User: The target is the DUF4258 domain-containing protein from Candidatus Woesearchaeota archaeon: MEIIFTIHAELRLKRRKILPEEVMDAVKYPEKTIKKQGKYYYQKKLNRGMIEIVCEKTENSLNIITVYWL

The starting antibody Fv, with heavy (HC) and light (LC) chains each numbered sequentially, is: VH: EVQLQQSGPELVKPGASVKISCKASGYTFTYYLMNWMKQSPEKSLEWIGEIDPRNGKTTDNQKFKAKATLTVDKSSSTAYMQLKSLTSEDSAVYYCARELLEYWGQGTSVTVSS VL: DIVLTQSPASLAVSLGQRATISCRASESLYYSGYNQLQWYQQKPGQPPKVLIYAASNLESGVPARFSGSGSGTDFSLNIHPVEEDDIAMYFCQQDKNDPYTFGGGTKLEIK

Predicted complex (target, then binder):
Amino acid sequence: MEIIFTIHAELRLKRRKILPEEVMDAVKYPEKTIKKQGKYYYQKKLNRGMIEIVCEKTENSLNIITVYWL
Amino acid sequence: EVQLQQSGPELVKPGASVKISCKASGYTFTYYLMNWMKQSPEKSLEWIGEIDPRNGKTTDNQKFKAKATLTVDKSSSTAYMQLKSLTSEDSAVYYCARELLEYWGQGTSVTVSS
Amino acid sequence: DIVLTQSPASLAVSLGQRATISCRASESLYYSGYNQLQWYQQKPGQPPKVLIYAASNLESGVPARFSGSGSGTDFSLNIHPVEEDDIAMYFCQQDKNDPYTFGGGTKLEIK
Repeated sequence: MEIIFTIHAELRLKRRKILPEEVMDAVKYPEKTIKKQGKYYYQKKLNRGMIEIVCEKTENSLNIITVYWL
Repeated sequence: EVQLQQSGPELVKPGASVKISCKASGYTFTYYLMNWMKQSPEKSLEWIGEIDPRNGKTTDNQKFKAKATLTVDKSSSTAYMQLKSLTSEDSAVYYCARELLEYWGQGTSVTVSS
Repeated sequence: DIVLTQSPASLAVSLGQRATISCRASESLYYSGYNQLQWYQQKPGQPPKVLIYAASNLESGVPARFSGSGSGTDFSLNIHPVEEDDIAMYFCQQDKNDPYTFGGGTKLEIK
């Protein structure tokens, strides 16, 4: 399963002060997973707050739509 | 289709306050930060600040911190900017724009006259 | 604050020719793999419209005759061939550091 970021998604991570490695960890080892209307929501607690990652799955990839602080 | 629809023009007197709205449609409002910009009559653009619609947390340009207050209403997918203690120097067109400044509202003209 | 200096302030170009607009930053805009510099077009009475993001990436729906180049502190917007529809103001903008800042603008006219 390959994790994919668009350029816009990477730029938003920078704007939001979230590291790509934190996102990759959260999708691999989430504390909570929600599946809703074809999308996956992974939640992970970081030292400085909680993040939620919104993804779409394809056959071979996990496409990161957005990541935000809860 | 992503759209940002702003409230209409404002003609106000010095010392008054105004509250400009920016209604988002065509995307999930809480997924993206919202920015506000000022464009002076000489066409210079200035960033006022940004707000996180999930929690209301802002990052403000210090120049505008005493002038502008940013808020959101998640239930109506609407961002607001309140400008207070208006002077003629606040006469400008104000824009909202989505997080990376990739989608802009149509602008709200504020005219402060005595 | 990062200062963006655009040149020229105005530019008149014949239809079908090349227009080149420069943006110089007071410090490097490079951060973590990207140059944090955008280009916008603003036609009279309209909001700005993004053309180029991260220095050289064409925004979806923007004609290929627009291109961005440069890195670090020196950036250019190229329009070739220039068309009547390109009469507008053009701005560069940085989002490397807050406060985010804009260039002073370049007016493009057809001569």

Model: All structures and outcomes here are a model's predictions, unverified by measurement.

User: The first round is HC Y31G + LC S32H + LC Y34W + LC Y100L. On the target, HC Y31 touches R16, Y41, V54, T66 and Y68; LC S32, K14; LC Y34, I7, E10, L11 and K14; and LC Y100, R15. If built, would this variant be predicted to bind better than the start?

Model: Most likely, yes, and it becomes the reference. HC G31 makes backbone hydrogen bonds to target R12 and R16, LC W34 retains I7 and E10, and the other two make little contact. Removing bulk may let HC E99 form its new salt bridge with R12, but no mutation is isolated.

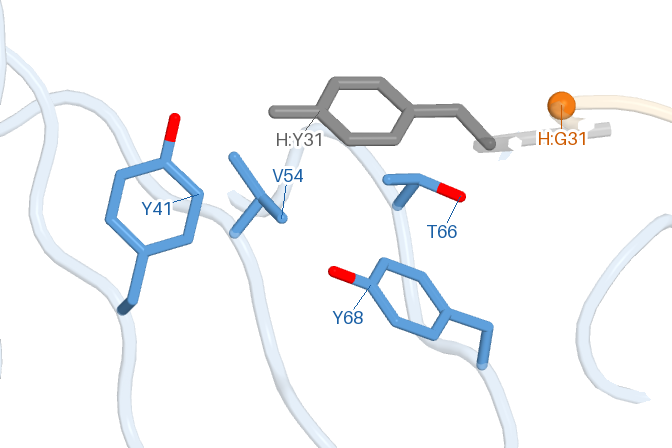
HC Y31G is shown with the old side chain gray, the new orange, and target Y41, V54, T66 and Y68 blue. Each close-up shows one of several predicted models, with close polar atoms joined by dashes; the description keeps to bonds found in a majority of the models.

User: LC N57 grazes target I7, and LC N97 grazes K14. Would LC N57A + LC N97L be expected to bind less well than the reference?

Model: Yes, weaker binding is predicted. Alanine still grazes I7, and leucine finds no lasting partner. These marginal contacts don't explain the decline.

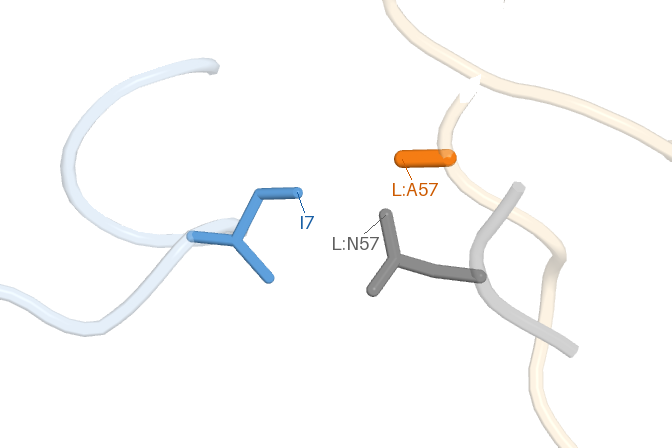
LC N57A is shown with target I7.

User: HC L100 rests against target L11 and R12, while LC A54 brushes L11. True or false: HC L100W + LC A54M strengthens modelled binding.

Model: False; predicted binding gets far weaker. The model cannot place the antibody reliably, so crowding around L11 is only a guess.

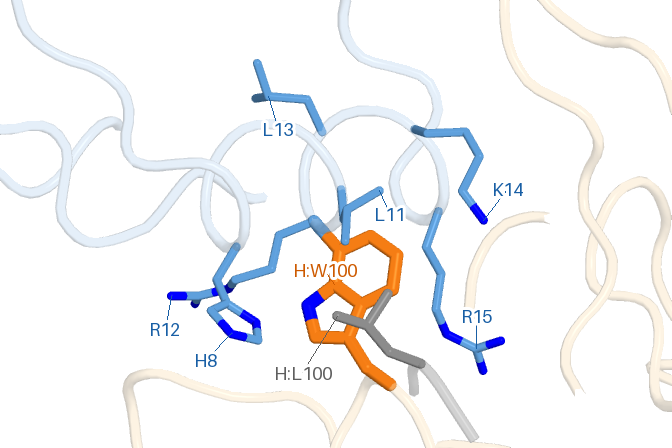
HC L100W appears with target H8, L11 and R12.

User: HC N35 hydrogen-bonds to target R15, and HC R54 lies against Y68. Would HC N35L + HC R54Y beat the reference?

Model: Probably not; it would fall far short. Neither replacement holds a contact, and HC E99 loses its backbone bond to R15. Leucine's side chain cannot hydrogen-bond, which may unsettle the network around that arginine.

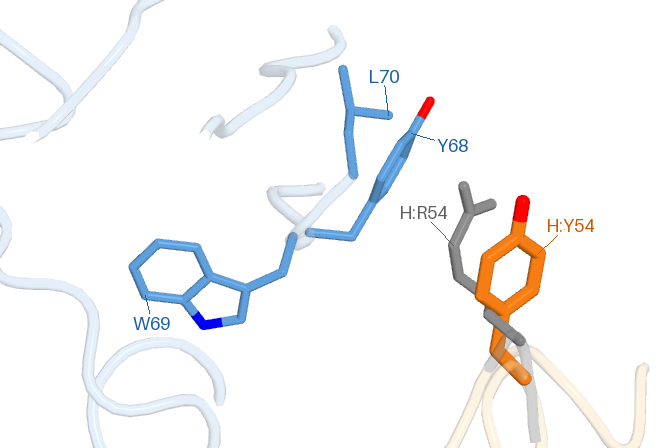
HC R54Y appears with target Y68, W69 and L70.

User: HC E99 salt-bridges target R12 and R16, and LC K96 makes a backbone hydrogen bond with K14. Is HC E99D + LC K96E predicted to bind less well?

Model: Yes, far less well in the model. Those bonds persist and LC E96 adds a K14 salt bridge, but R12 loses contacts with HC G31 and HC Y32. The shorter aspartate may pull R12 out of position.

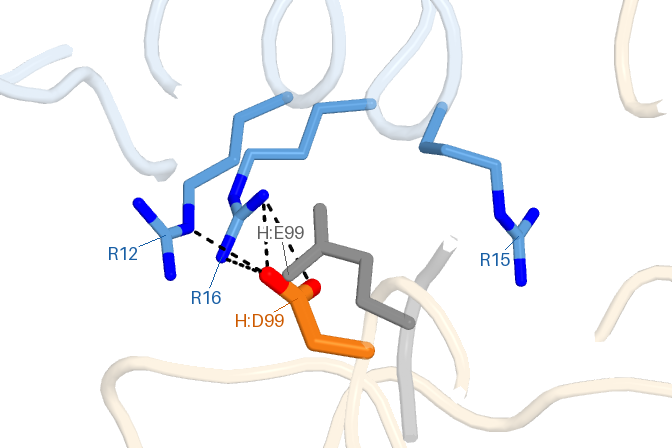
HC E99D is drawn with target R12, R15 and R16.

User: LC Y31 leans on target K14, while LC H32 skims E10, L19 and E21. True or false: LC Y31D + LC H32W strengthens predicted binding.

Model: False; computed binding weakens. Aspartate pairs with K14, and tryptophan covers L13, K14 and I18 through P20. These gains don't explain the result, though LC D95 loses its packing against R15.

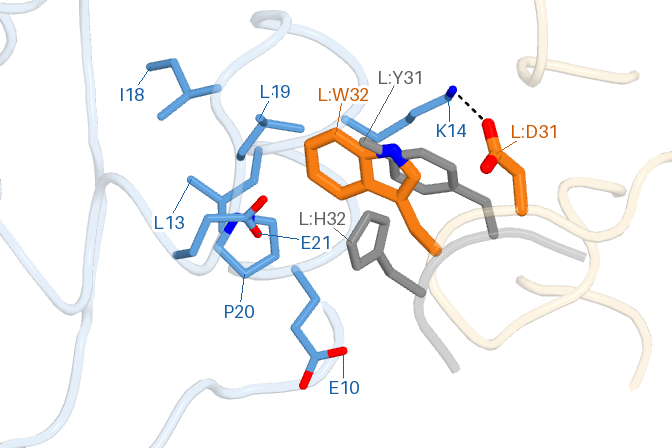
LC Y31D + LC H32W appears with target L13, K14, L19 and P20.

User: HC L100I + LC Y31P replaces the leucine on target L11 and R12 and the tyrosine on K14. If built, would it outdo the reference?

Model: Probably not; it would trail badly. Isoleucine touches H8, L11 and R12, but proline leaves K14, and LC W34 loses its E10 hydrogen bond. Proline may distort the loop, or isoleucine's branching may fit poorly.

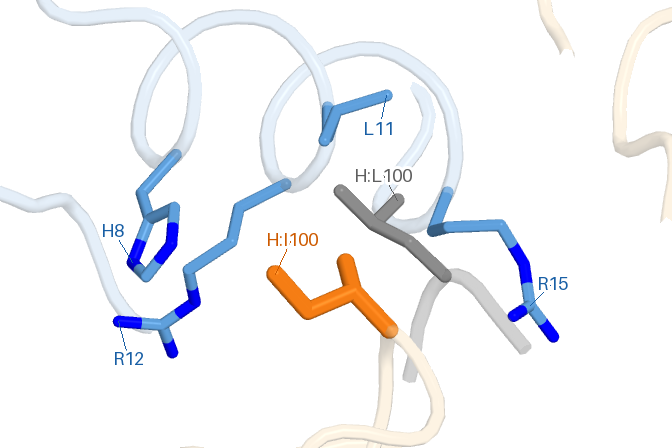
HC L100I is shown with target H8, L11 and R12.

User: LC Q36 lightly touches target L11 and K14, and LC K96 has its backbone bond to K14. Would LC Q36A + LC K96Y be expected to bind less well?

Model: No, it is predicted to bind better and becomes the reference. Tyrosine keeps that bond and lies against K14, while LC W34 gains L11 and K14. Together, the mutations may let aromatic rings settle around the lysine's hydrocarbon stem.

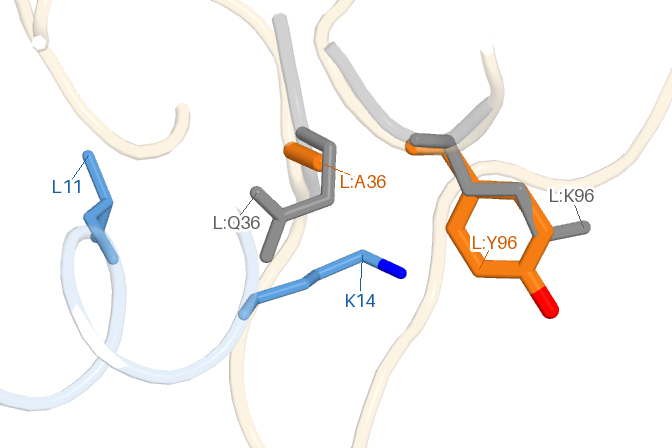
LC Q36A + LC K96Y appears with target L11 and K14.

User: HC G31 has backbone bonds to target R12 and R16; LC W34 hydrogen-bonds to E10 and touches L11 and K14. True or false: HC G31E + LC W34Y strengthens computed binding.

Model: False; predicted binding is essentially unchanged, so the reference stays. Glutamate preserves the backbone bonds, and tyrosine still covers E10 and L11, which may suffice.

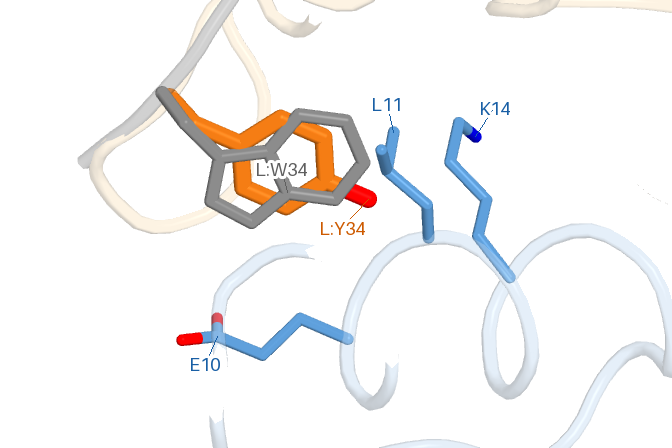
LC W34Y is drawn with target E10, L11 and K14.

User: HC L100 contacts target L11 and R12, whereas LC L100 only brushes R15. Would HC L100A + LC L100I beat the reference?

Model: Probably not; it would fall far short. Alanine keeps L11 but loses R12, while isoleucine still brushes R15. Lost HC packing seems the likelier cause.

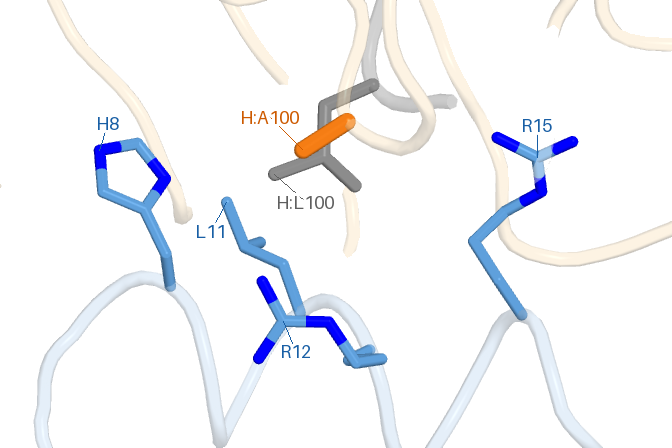
HC L100A appears with target H8, L11 and R12.

User: Is HC L100D + LC L100Q, replacing those same leucines, predicted to bind less well?

Model: Yes, much weaker binding is expected. Glutamine hardly reaches target R15. Aspartate salt-bridges R12 but abandons L11, and HC E99 loses its own R12 bridge. Charge seems a poor substitute for nonpolar packing here.

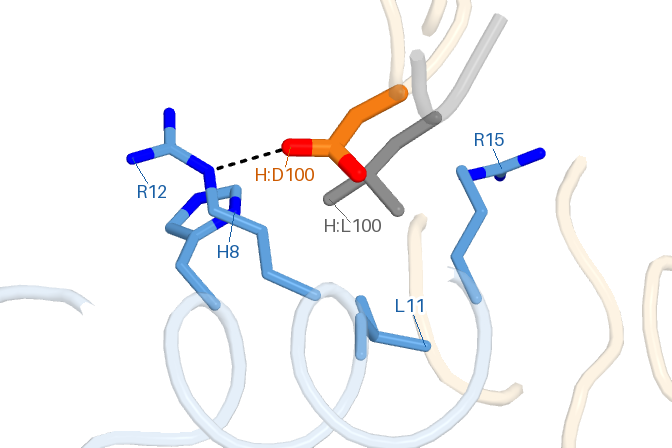
HC L100D is shown with target L11, R12 and R15.

User: HC E50 salt-bridges target R15, and LC D95 sits against it. True or false: HC E50D + LC D95Q strengthens modelled binding.

Model: True, predicted binding improves, making this the reference. Both contacts survive, and LC L100 now presses against R15 too. A shorter acid and less crowded negative charge may seat the arginine better.

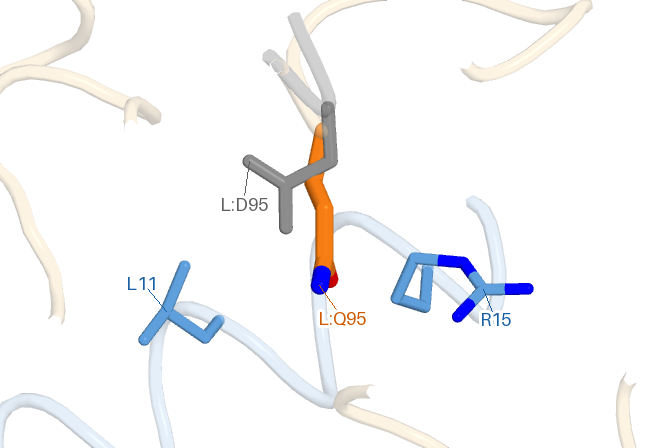
LC D95Q appears with target L11 and R15.

User: HC Y32 touches target R12; HC L100 touches H8, L11 and R12; LC Y31 and LC Y96 touch K14. Would HC Y32Q + HC L100N + LC Y31W + LC Y96D beat the reference?

Model: Probably not; it would lag far behind. Tryptophan reaches L13, K14 and P20, aspartate salt-bridges K14, and asparagine bonds to H8's backbone. However, both HC positions lose their R12 packing, which may outweigh those gains.

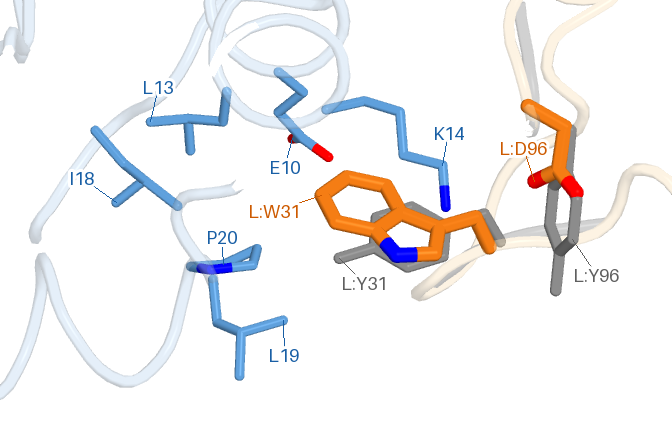
LC Y31W + LC Y96D appears with target L13, K14 and P20.

User: HC G31 and HC E99 both hold target R12 and R16, through backbone bonds and salt bridges respectively. Would HC G31F + HC E99Q be expected to bind less well?

Model: No, about as well in the model, so the reference stands. Phenylalanine reaches V54, T66 and Y68, glutamine packs against R12 and bonds to its backbone, and HC D52 salt-bridges R16. These contacts may offset the lost bridges.

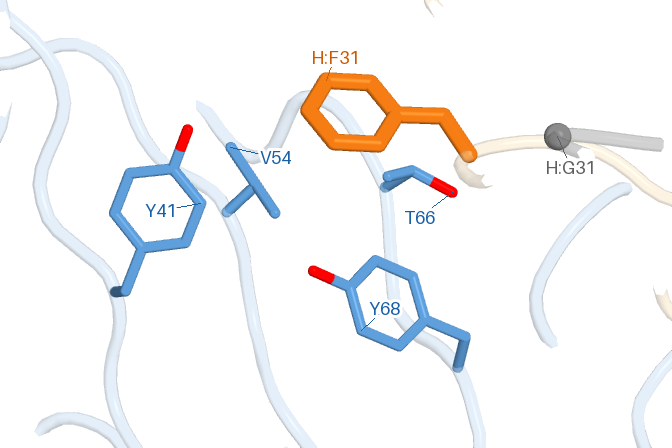
HC G31F is drawn with target V54, T66 and Y68.

User: HC G31A + LC Y53D changes that glycine and a framework tyrosine lying on target I7 and H8. True or false: it strengthens predicted binding.

Model: False; modelled binding weakens. Alanine keeps the backbone bonds, while aspartate hydrogen-bonds to H8 and touches L11. Losing the ring against nonpolar I7 may be the cost.

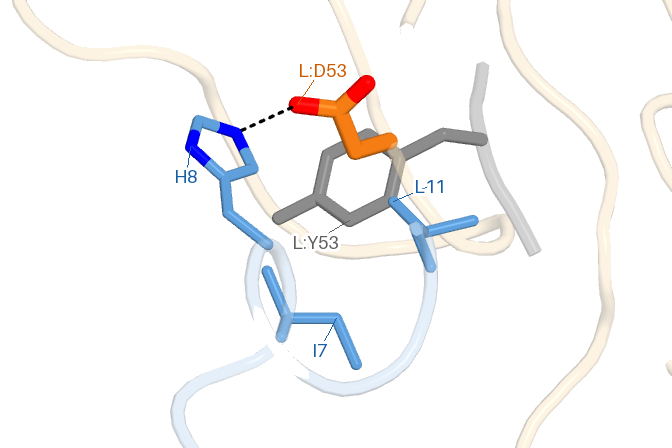
LC Y53D appears with target I7, H8 and L11.

User: HC G31L + LC Y96E replaces the same glycine and the tyrosine against target K14. If built, would it beat the reference?

Model: Probably not; it would fall short. The backbone bonds remain and leucine reaches Y68, while glutamate trades K14 packing for a salt bridge. That pairing may not repay the cost of shedding water.

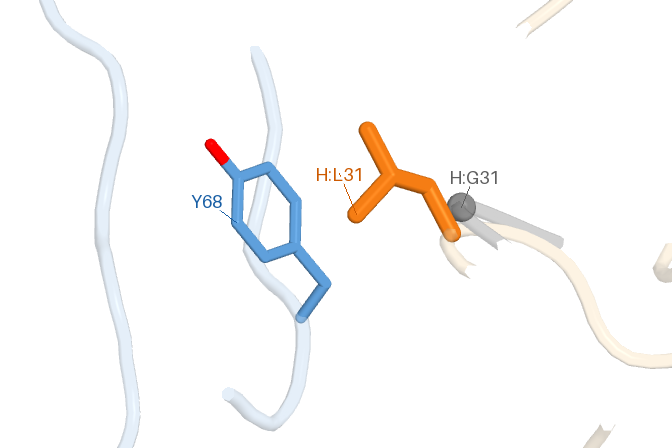
HC G31L is shown with target Y68, the old binder overlaid on the new pose.

User: HC E99D + LC Y96R changes that tyrosine and the glutamate holding target R12, R15 and R16. Is it expected to bind less well?

Model: Yes, far less well by prediction. Aspartate keeps its salt bridges but loses R12 packing. LC R96 sits near K14 and HC R98 near R12, so repulsion may contribute.

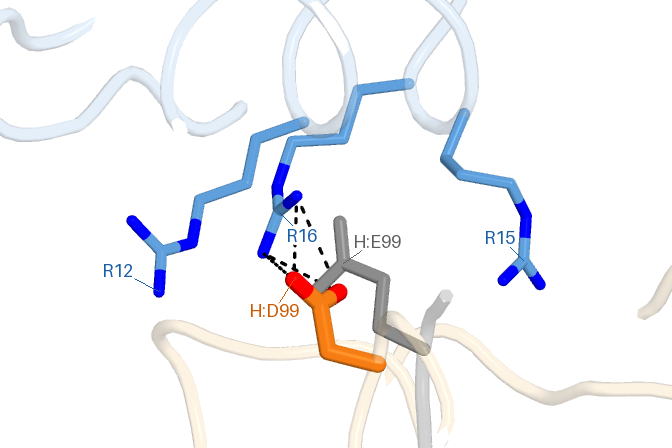
HC E99D appears with target R12, R15 and R16.

User: Which design is best overall?

Model: The best carries HC Y31G + HC E50D + LC S32H + LC Y34W + LC Q36A + LC D95Q + LC K96Y + LC Y100L and is predicted to bind far better than the start: VH: EVQLQQSGPELVKPGASVKISCKASGYTFTGYLMNWMKQSPEKSLEWIGDIDPRNGKTTDNQKFKAKATLTVDKSSSTAYMQLKSLTSEDSAVYYCARELLEYWGQGTSVTVSS VL: DIVLTQSPASLAVSLGQRATISCRASESLYYHGWNALQWYQQKPGQPPKVLIYAASNLESGVPARFSGSGSGTDFSLNIHPVEEDDIAMYFCQQQYNDPLTFGGGTKLEIK

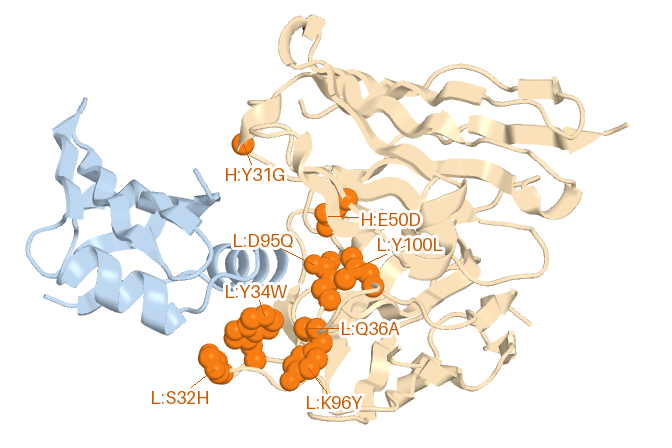
The final complex shows the target pale blue and the binder pale orange, with mutated side chains as orange spheres.

User: What does this target want from a binder?

Model: The predictions favor both pairing with its basic residues and packing along their stems. Target R15 takes an acid at HC 50 and a hydrogen bond from HC N35, with HC L33, LC Q95 and LC L100 around it. Target R12 and R16 suit HC E99, whose length may matter more than its charge, while HC 31 tolerates varied side chains. Leucine at HC 100 fits target H8, L11 and R12, and aromatics at LC 31, 34, 53 and 96 cover the helix face from I7 to K14.

Since mutations always come in groups, individual preferences are inferred. Still, the predictions argue against replacing HC L100, shortening HC E99, or trading those LC aromatics for charged residues, even when a new salt bridge appears.